# Editing a minibinder against thioredoxin

The target was thioredoxin from Bacteroidota.

Target sequence: MKQKMSILFVVFLLFVSCTKTESTEQVAQKNDVAKVTVYYFHGKQRCPTCVSIQQVAQSAVDTYFANNEDVRFVEVDFSVKKNDALAEKYEVAFSSLIIATADAYSDITDQAFALATSNPEQLKTIINQEVTKYLNQ

Starting binder sequence: SRIDEFFERFKREMREFVRNMPEINPKFRRHYEEEGLGEEFERAMRRLERRYERLKERKSDEELMDMMQLFAHHFIFGALN

Co-folded model of the target and the binder:
């Protein structure tokens, strides 16, 4: 176990598999628009789980909120400089699933990574519940 | 604090990883040379730094380490696949 920078330290981080289910973090915010947006933020690199999250989130919106003008799904590539302001707004540092209104947002990224591949129906249910919560406010 | 020292080490190790991996992994090299991986990484690292500073007053050390693990997973796992 050396103090030198090593690929071994980084490999260790990779082998610590994330199986945790995190609670949803809600952050209050002020905006001019009062619709619910499901944002999926991604970088240029697209791991299999990252692609699955996008597919599951798009599917949830299409299934549960078809023809609902108050709900939209928006894909954002935060590797592109023009999207820096939006990524800054939600403090996006890695692929993230955000459900937002004018007044608040929920960051469900941890749940998305935990569930997108293993239990996509549960992730869709969580998305449905969060969007419905905001629609009823 | 111990978590602050860990975060500083984490940032150094991640920067060193991104700098060194193009030399040993052809897929990572392609992302670096053709797709702007280095610039994307530095922008994301700056956002991670701001997120860390804002959250460390409200989050446990374990939660902050989980956040770092997600960042590492995003850049390392995605580039290797």
């Amino acid at each position: 176990m050396k103090q030198k920078m090593s690929i071994l330290f980084v490999v260790f981080l990779l082998f610590v598999s994330c199986t945790k289910t995190e609670s949803t973090e809600q952050v209050a915010q002020k905006n001019d628009v009062a619709k619910v947006t499901v944002y999926y933020f991604h970088g240029k690199q697209r791991c299999p789980t990252c692609v699955s999250i996008q597919q599951v989130a798009q599917s949830a919106v299409d299934t549960y909120f078809a023809n609902n003008e108050d709900v939209r799904f928006v894909e954002v590539d935060f590797s592109v400089k023009k999207n820096d302001a939006l990524a800054e707004k939600y403090e996006v540092a890695f692929s993230s699933l955000i459900i937002a209104t004018a007044d608040a947002y929920s960051d469900i990224t941890d749940q998305a990574f935990a569930l997108a591949t293993s239990n996509p129906e549960q992730l869709k249910t969580i998305i449905n519940q969060e969007v419905t919560k905001y629609l009823n406010q | 604090s111990r978590i602050d020292e860990f975060f500083e080490r984490f940032k150094r190790e991640m920067r060193e990883f991104v700098r060194n991996m193009p030399e040993i992994n052809p897929k990572f090299r392609r992302h670096y040379e053709e797709e702007g991986l280095g610039e994307e990484f530095e922008r994301a690292m700056r956002r991670l730094e701001r997120r860390y500073e804002r959250l460390k007053e409200r989050k446990s050390d374990e939660e902050l380490m989980d956040m770092m693990q997600l960042f590492a997973h995003h850049f390392i796992f995605g580039a290797l696949n």

Every structure and binding outcome here was predicted by computation, and none was measured.

## 1. Positions 51 and 62

It would seem that glutamine in place of Arg51, with leucine in place of Glu62, left the binder's predicted affinity lower. Neither this variant nor the starting design could be placed reliably on the target, so contacts offered no explanation. The starting design remained the baseline, the best design so far.

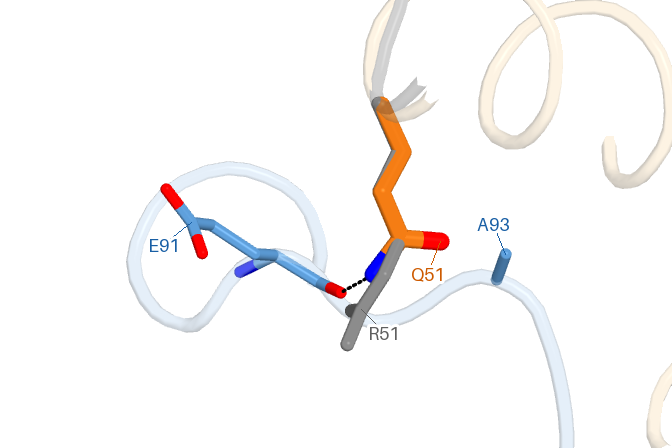
Glutamine in place of binder Arg51, with target Glu91 and Ala93; old side chains are gray, new ones orange and target residues blue. These views use one predicted model apiece and draw its polar contacts as dashes; the text goes by what most predictions agree on, which may be fewer bonds.

## 2. Positions 70 and 71

The binder bearing isoleucine in place of Leu70 and leucine in place of Phe71 was predicted to engage the target less tightly than the baseline. Both helix 4 positions stayed hydrophobic, but without a dependable pose the loss went unexplained. The edits were dropped.

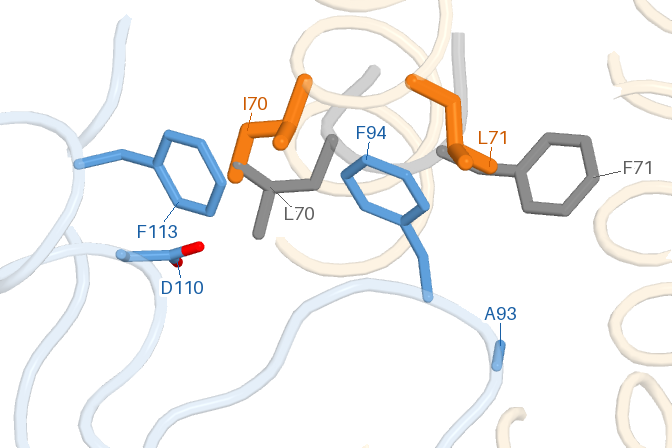
Isoleucine and leucine in place of binder Leu70 and Phe71, with target Ala93, Phe94, Asp110 and Phe113.

## 3. Positions 69 and 75

A variant with tyrosine in place of Gln69 and methionine in place of Phe75, both in helix 4, was built from the baseline. It was computed to be the weaker binder. Its placement was again too uncertain to interpret, and the baseline stood.

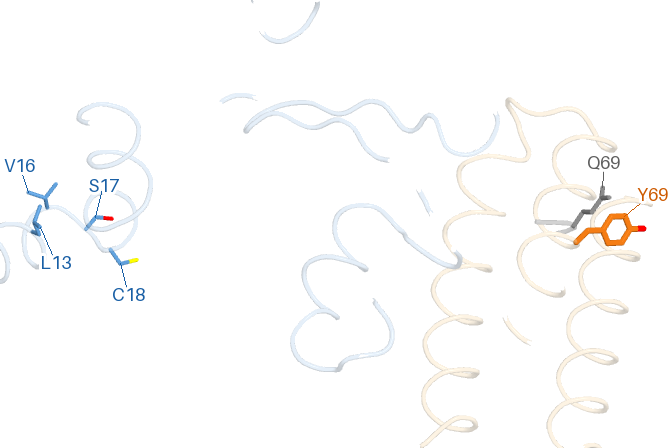
Tyrosine in place of binder Gln69, with target Leu13, Val16, Ser17 and Cys18.

## 4. Positions 70 and 74

For the variant with arginine in place of Leu70 and aspartate in place of His74, predicted affinity improved. A well-defined pose emerged. Binder Arg70 lay against target Phe94 and Phe113 and formed a salt bridge with target Asp110; arginine's long stem and charged tip suit such a mixed patch. Binder Asp74 touched target Phe94 and hydrogen-bonded to target Ser95, including its backbone. Either edit may have anchored helix 4, and both were kept.

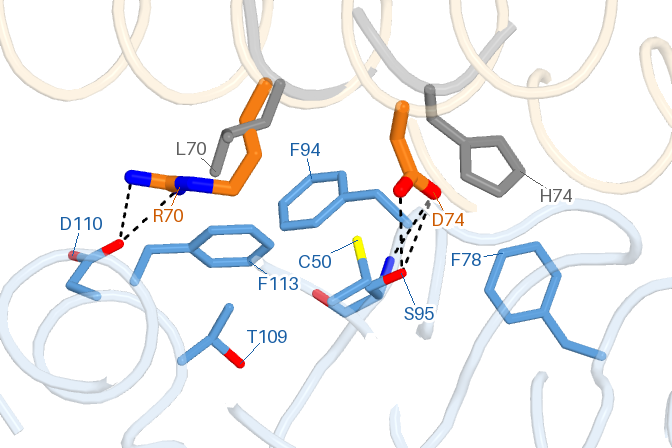
Arginine and aspartate in place of binder Leu70 and His74, with target Phe94, Ser95, Asp110 and Phe113.

## 5. Position 73

Once methionine stood in place of His73, expected affinity was essentially unchanged. This helix 4 position exchanged packing against target Cys47 for target Leu13, apparently an even trade. The baseline kept histidine.

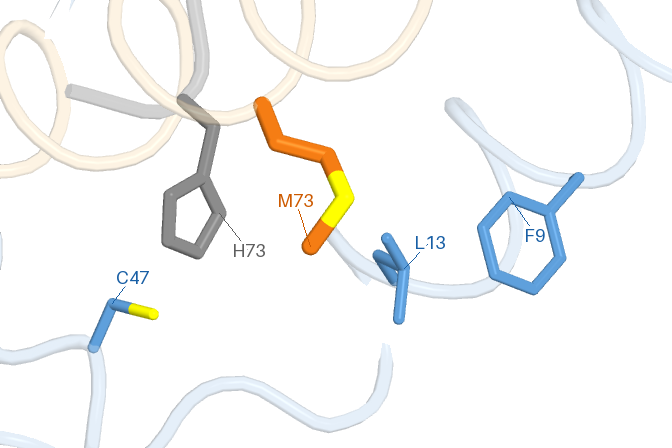
Methionine in place of binder His73, with target Phe9, Leu13 and Cys47.

## 6. Positions 70 and 71

Histidine in place of Arg70, with tyrosine in place of Phe71, appeared to leave predicted affinity lower. The pose became uncertain. Histidine, shorter and mostly neutral, may have fitted arginine's patch poorly, while tyrosine added a polar hydroxyl to a ring that had rested on target Ala93 and Phe94. The effects could not be separated, and neither edit was kept.

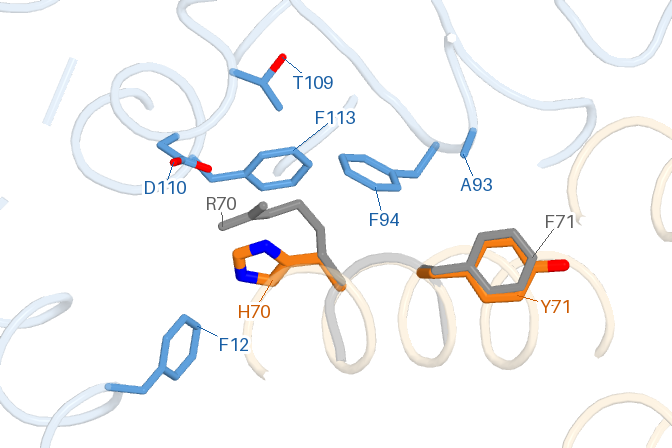
Histidine and tyrosine in place of binder Arg70 and Phe71, with target Ala93, Phe94, Asp110 and Phe113.

## 7. Position 66

The binder bearing tyrosine in place of Asp66 was modelled as engaging the target about as tightly as the baseline. The aspartate had made no lasting contact. Tyrosine leaned on target Asp110, and binder His31 reached target Gln45. However, binder Arg70 lost its salt bridge to that same Asp110, and binder His73 left target Cys47. Gains and losses plausibly cancelled, and the edit was set aside.

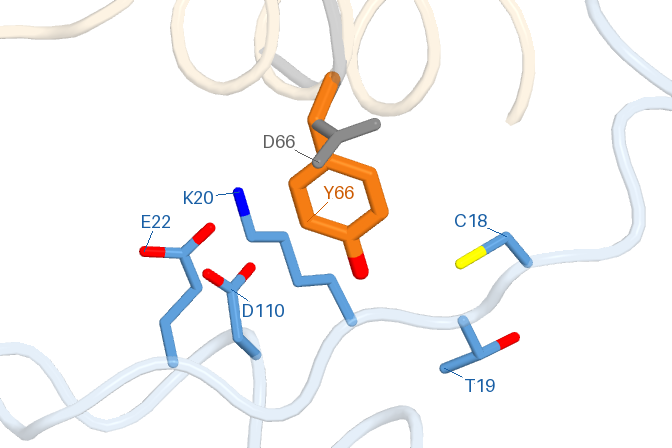
Tyrosine in place of binder Asp66, with target Cys18, Lys20, Glu22 and Asp110.

## 8. Position 77

A variant with tryptophan in place of Phe77 was built from the baseline and predicted to be neither stronger nor weaker. The larger ring kept target Cys47 and also reached target Arg46, but the extra packing brought no evident benefit. Phenylalanine stayed.

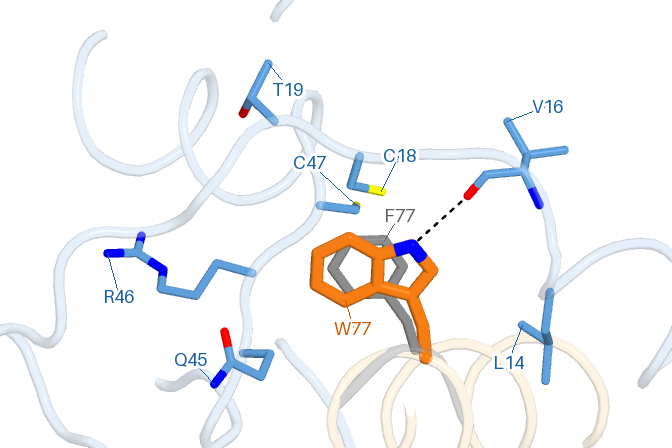
Tryptophan in place of binder Phe77, with target Gln45, Arg46 and Cys47.

## 9. Positions 43 and 65

With glutamine in place of both Arg43 and Met65, computed affinity held steady. Binder Arg43, in helix 3, had formed a salt bridge with target Asp84, whereas glutamine only grazed target Ser79. Binder position 65 had no persistent contact either way. The pose shifted, with binder Arg47 leaving target Ala87 for the backbone of target Phe78, among other exchanges that may have compensated. Neither edit was carried forward.

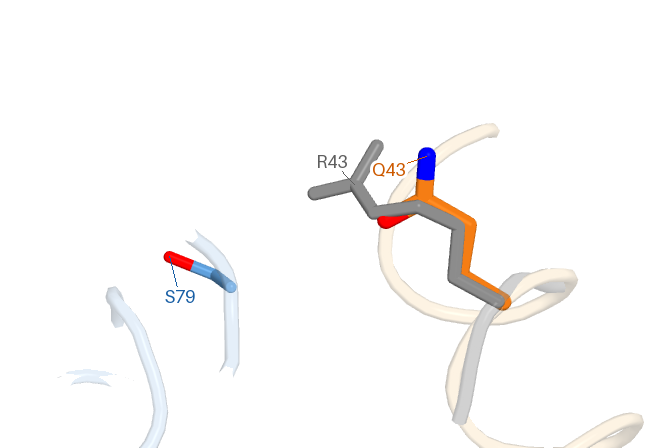
Glutamine in place of binder Arg43, with target Ser79.

## 10. Position 50

Once lysine stood in place of Arg50, predicted affinity was higher. From helix 3, arginine had formed salt bridges with target Glu88 and Glu91, while lysine paired only with Glu88. Positive charge still suited this acidic patch, but the contacts did not explain lysine's advantage. The variant became the baseline.

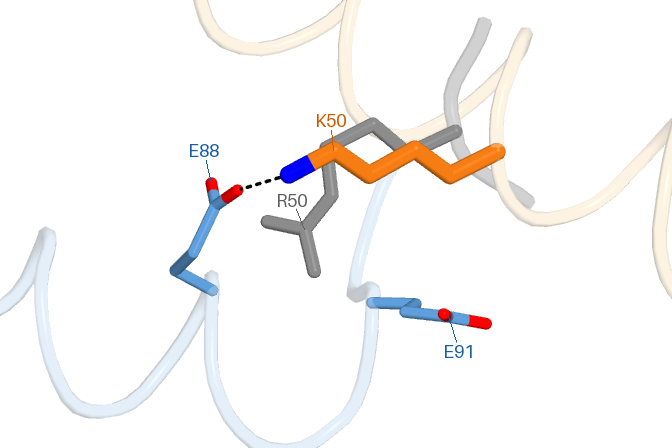
Lysine in place of binder Arg50, with target Glu88 and Glu91.

## 11. Positions 43 and 59

It would seem that lysine in place of Arg43, with histidine in place of Lys59, left modelled affinity far lower. No reliable pose remained. Binder Arg43 had paired with target Asp84, while binder Lys59 sat in a loop without a regular partner. Since glutamine had been tolerated at position 43, losing that salt bridge was an insufficient explanation. Both edits were discarded.

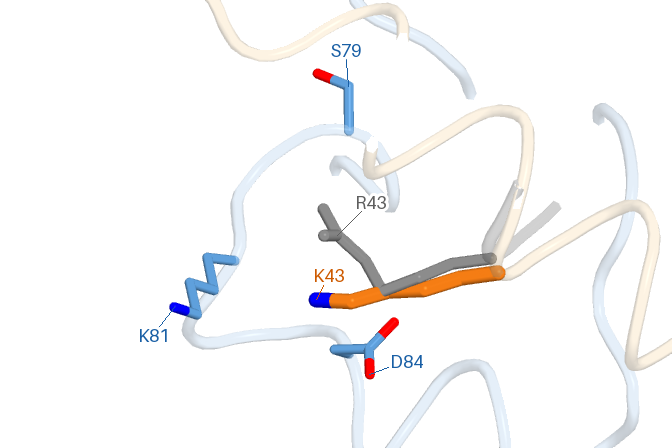
Lysine in place of binder Arg43, with target Ser79, Lys81 and Asp84.

## 12. Positions 51 and 74

The binder bearing tyrosine in place of Arg51 and glutamine in place of Asp74 was expected to bind about as tightly as the baseline. Arginine's salt bridge to target Asp107 and hydrogen bond to the target Glu91 backbone gave way to ring packing across target Glu88, Glu91, Val92 and Ala93. Glutamine still hydrogen-bonded to target Ser95, though no longer to its backbone. New packing, including binder Phe10 against target Phe9 and Leu13, may have offset the polar losses. The baseline was retained.

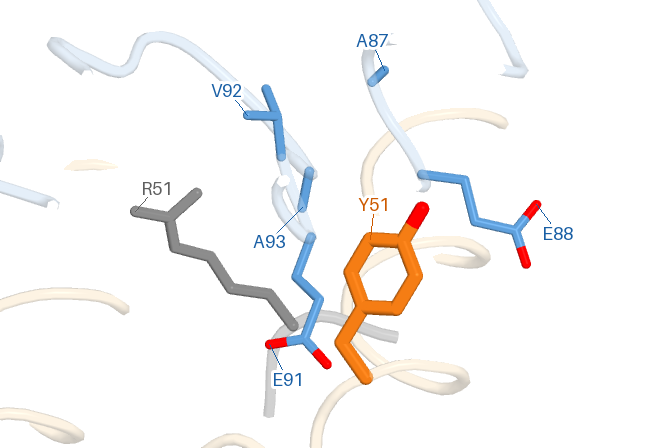
Tyrosine in place of binder Arg51, with target Glu88, Glu91, Val92 and Ala93.

## 13. Positions 51 and 78

A variant with lysine in place of Arg51 and asparagine in place of Gly78 was built from the baseline. It was predicted to be the stronger binder by far. Lysine gave up the hydrogen bond to target Glu91 but kept the salt bridge to target Asp107 and added another to target Glu25. Where glycine had merely brushed target Gln45, asparagine packed against it and hydrogen-bonded to its backbone, perhaps securing the end of helix 4. Credit could not be divided, and both edits entered the baseline.

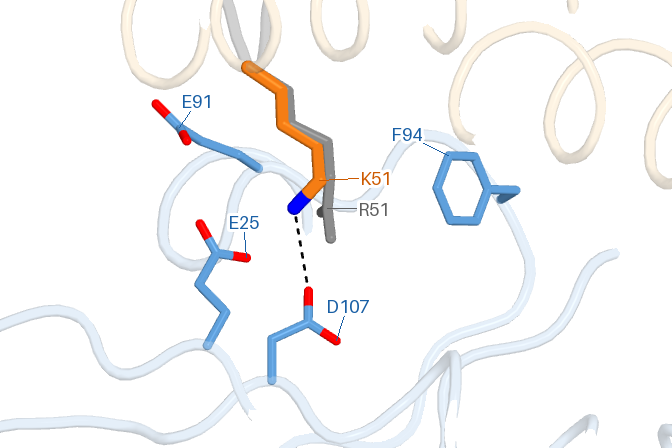
Lysine in place of binder Arg51, with target Glu25, Glu91, Phe94 and Asp107.

## 14. Position 54

For the variant with lysine in place of Arg54, predicted affinity declined. This helix 3 arginine had formed salt bridges with target Glu25 and Glu91; lysine held only Glu91. Binder Arg70 also lost its bridge to target Asp110, although binder Lys51 gained a hydrogen bond to the target Glu91 backbone. Arginine's longer reach and broader charged group probably suited the site better, and it stayed.

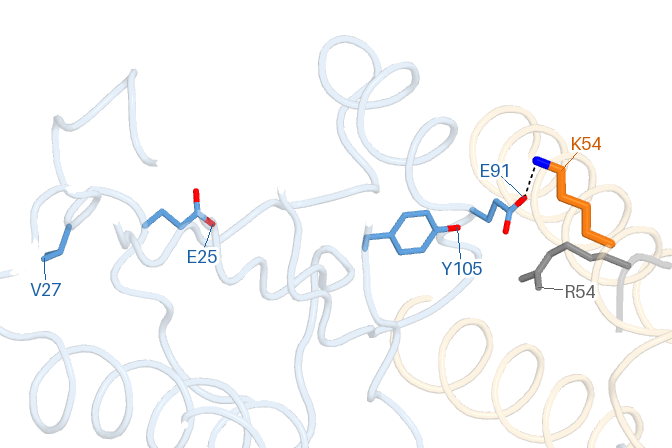
Lysine in place of binder Arg54, with target Glu25, Val27, Glu91 and Tyr105.

## 15. Position 78

Once histidine stood in place of Asn78, computed affinity was about the same. Packing and a backbone hydrogen bond at target Gln45 were replaced by packing at target Lys44, suggesting that this loop accepted different polar partners. Asparagine was retained.

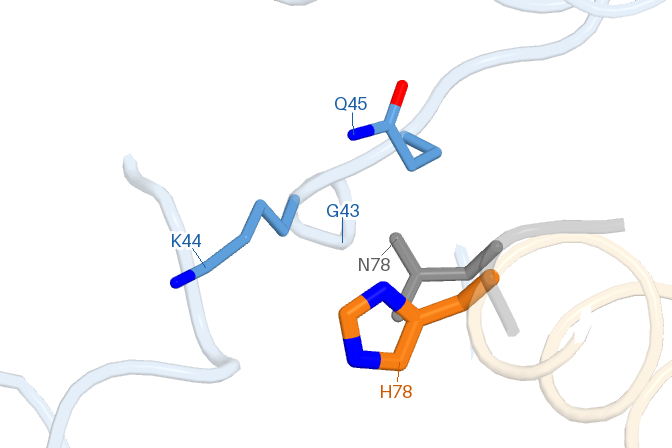
Histidine in place of binder Asn78, with target Gly43, Lys44 and Gln45.

## 16. Positions 23 and 51

Leucine in place of Glu23, with serine in place of Lys51, appeared to leave predicted affinity much lower. The binder no longer had a settled placement. Its Glu23, in helix 1, had made no consistent contact, so suspicion fell on serine, which offered neither lysine's charge for target Glu25 and Asp107 nor tyrosine's packing surface. Serine was not tested alone, and both edits were dropped.

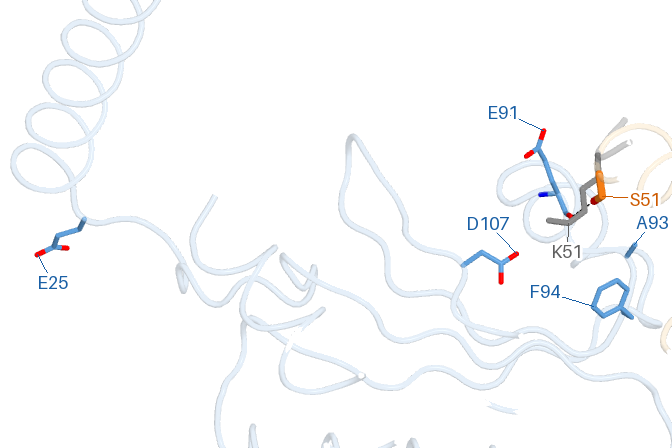
Serine in place of binder Lys51, with target Glu25, Phe94 and Asp107.

## 17. Positions 35 and 44

The binder bearing aspartate in place of Glu35 and leucine in place of Ala44 was predicted to engage the target more tightly than the baseline. In helix 2, aspartate turned a glancing contact with target Lys44 into a salt bridge. In helix 3, alanine had scarcely reached target Ala93, whereas leucine nestled against it and target Phe78, plausibly filling hydrophobic space. The pose shifted too, and binder Arg47 gained a salt bridge to target Glu88. Both edits were kept, their separate shares unknown.

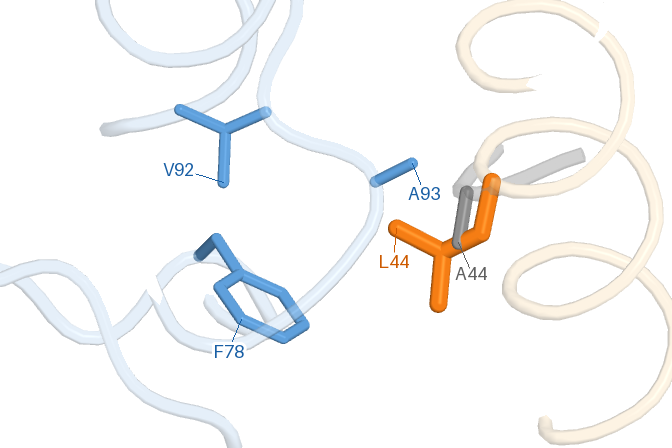
Leucine in place of binder Ala44, with target Phe78, Val92 and Ala93.

## 18. Position 51

A variant with glutamate in place of Lys51 was built from the baseline and computed to be a far weaker binder. Lysine had rested on target Phe94 and paired with target Asp107. Glutamate only skimmed target Ala93, in a different pose. Repulsion from the acidic surface was the likely cause, and lysine stayed.

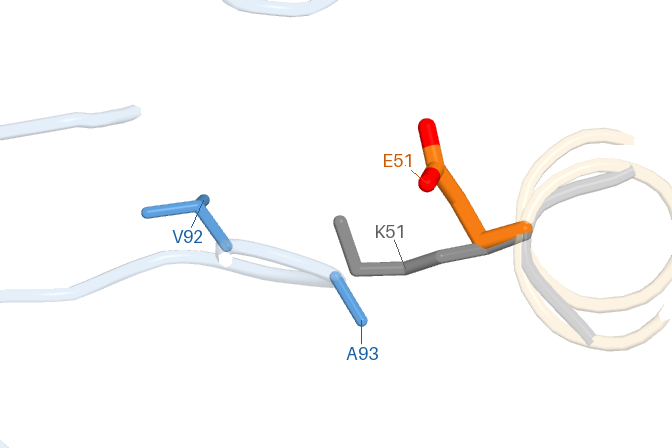
Glutamate in place of binder Lys51, with target Val92 and Ala93.

## The final design and what the predictions favored

The best design came from step 17 and was predicted to bind far better than the start. It carried the new residues Asp35, Leu44, Lys50, Lys51, Arg70, Asp74 and Asn78.

Final binder sequence: SRIDEFFERFKREMREFVRNMPEINPKFRRHYEEDGLGEEFERLMRRLEKKYERLKERKSDEELMDMMQRFAHDFIFNALN

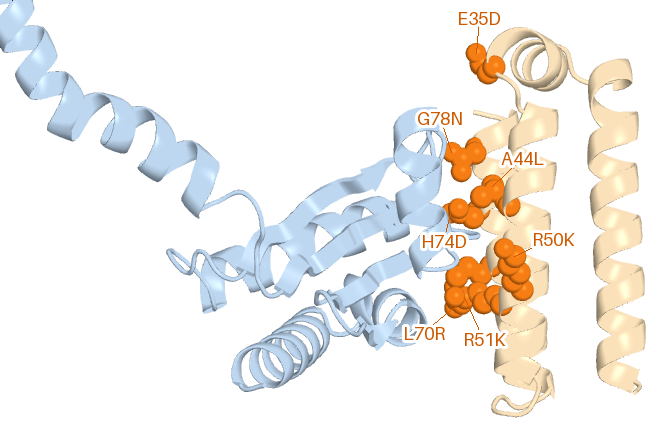
The final complex, with the target pale blue, the binder pale orange and side chains that differ from the start as orange spheres.

The predictions favored a positively charged face on binder helix 3, where Arg43, Arg47, Lys50, Lys51 and Arg54 met the target's Asp84, Glu88, Glu91 and Asp107. Lysine and arginine were not interchangeable: single edits favored lysine at 50 and arginine at 54. Alongside these charges, hydrophobic binder Leu44, Leu48, Met67 and Phe71 covered target Phe78, Ala93 and Phe94, while a long, basic side chain at binder position 70 matched the aromatic patch beside target Asp110.

The favored design also had a hydrogen-bond acceptor at binder position 74 for target Ser95, a short acid at 35 for target Lys44, and an aromatic ring at 77 and a polar side chain at 78 for the target loop from Gly43 to Cys47. The gains involving binder positions 35, 44, 51, 70, 74 and 78 all came from paired edits.

The clearest thing to avoid was negative charge at binder position 51. With less certainty, because each came with another edit, the predictions also disfavored serine at 51, lysine at 43, and histidine at 70 together with tyrosine at 71. Larger rings at 66 and 77 added contacts without improving predicted affinity.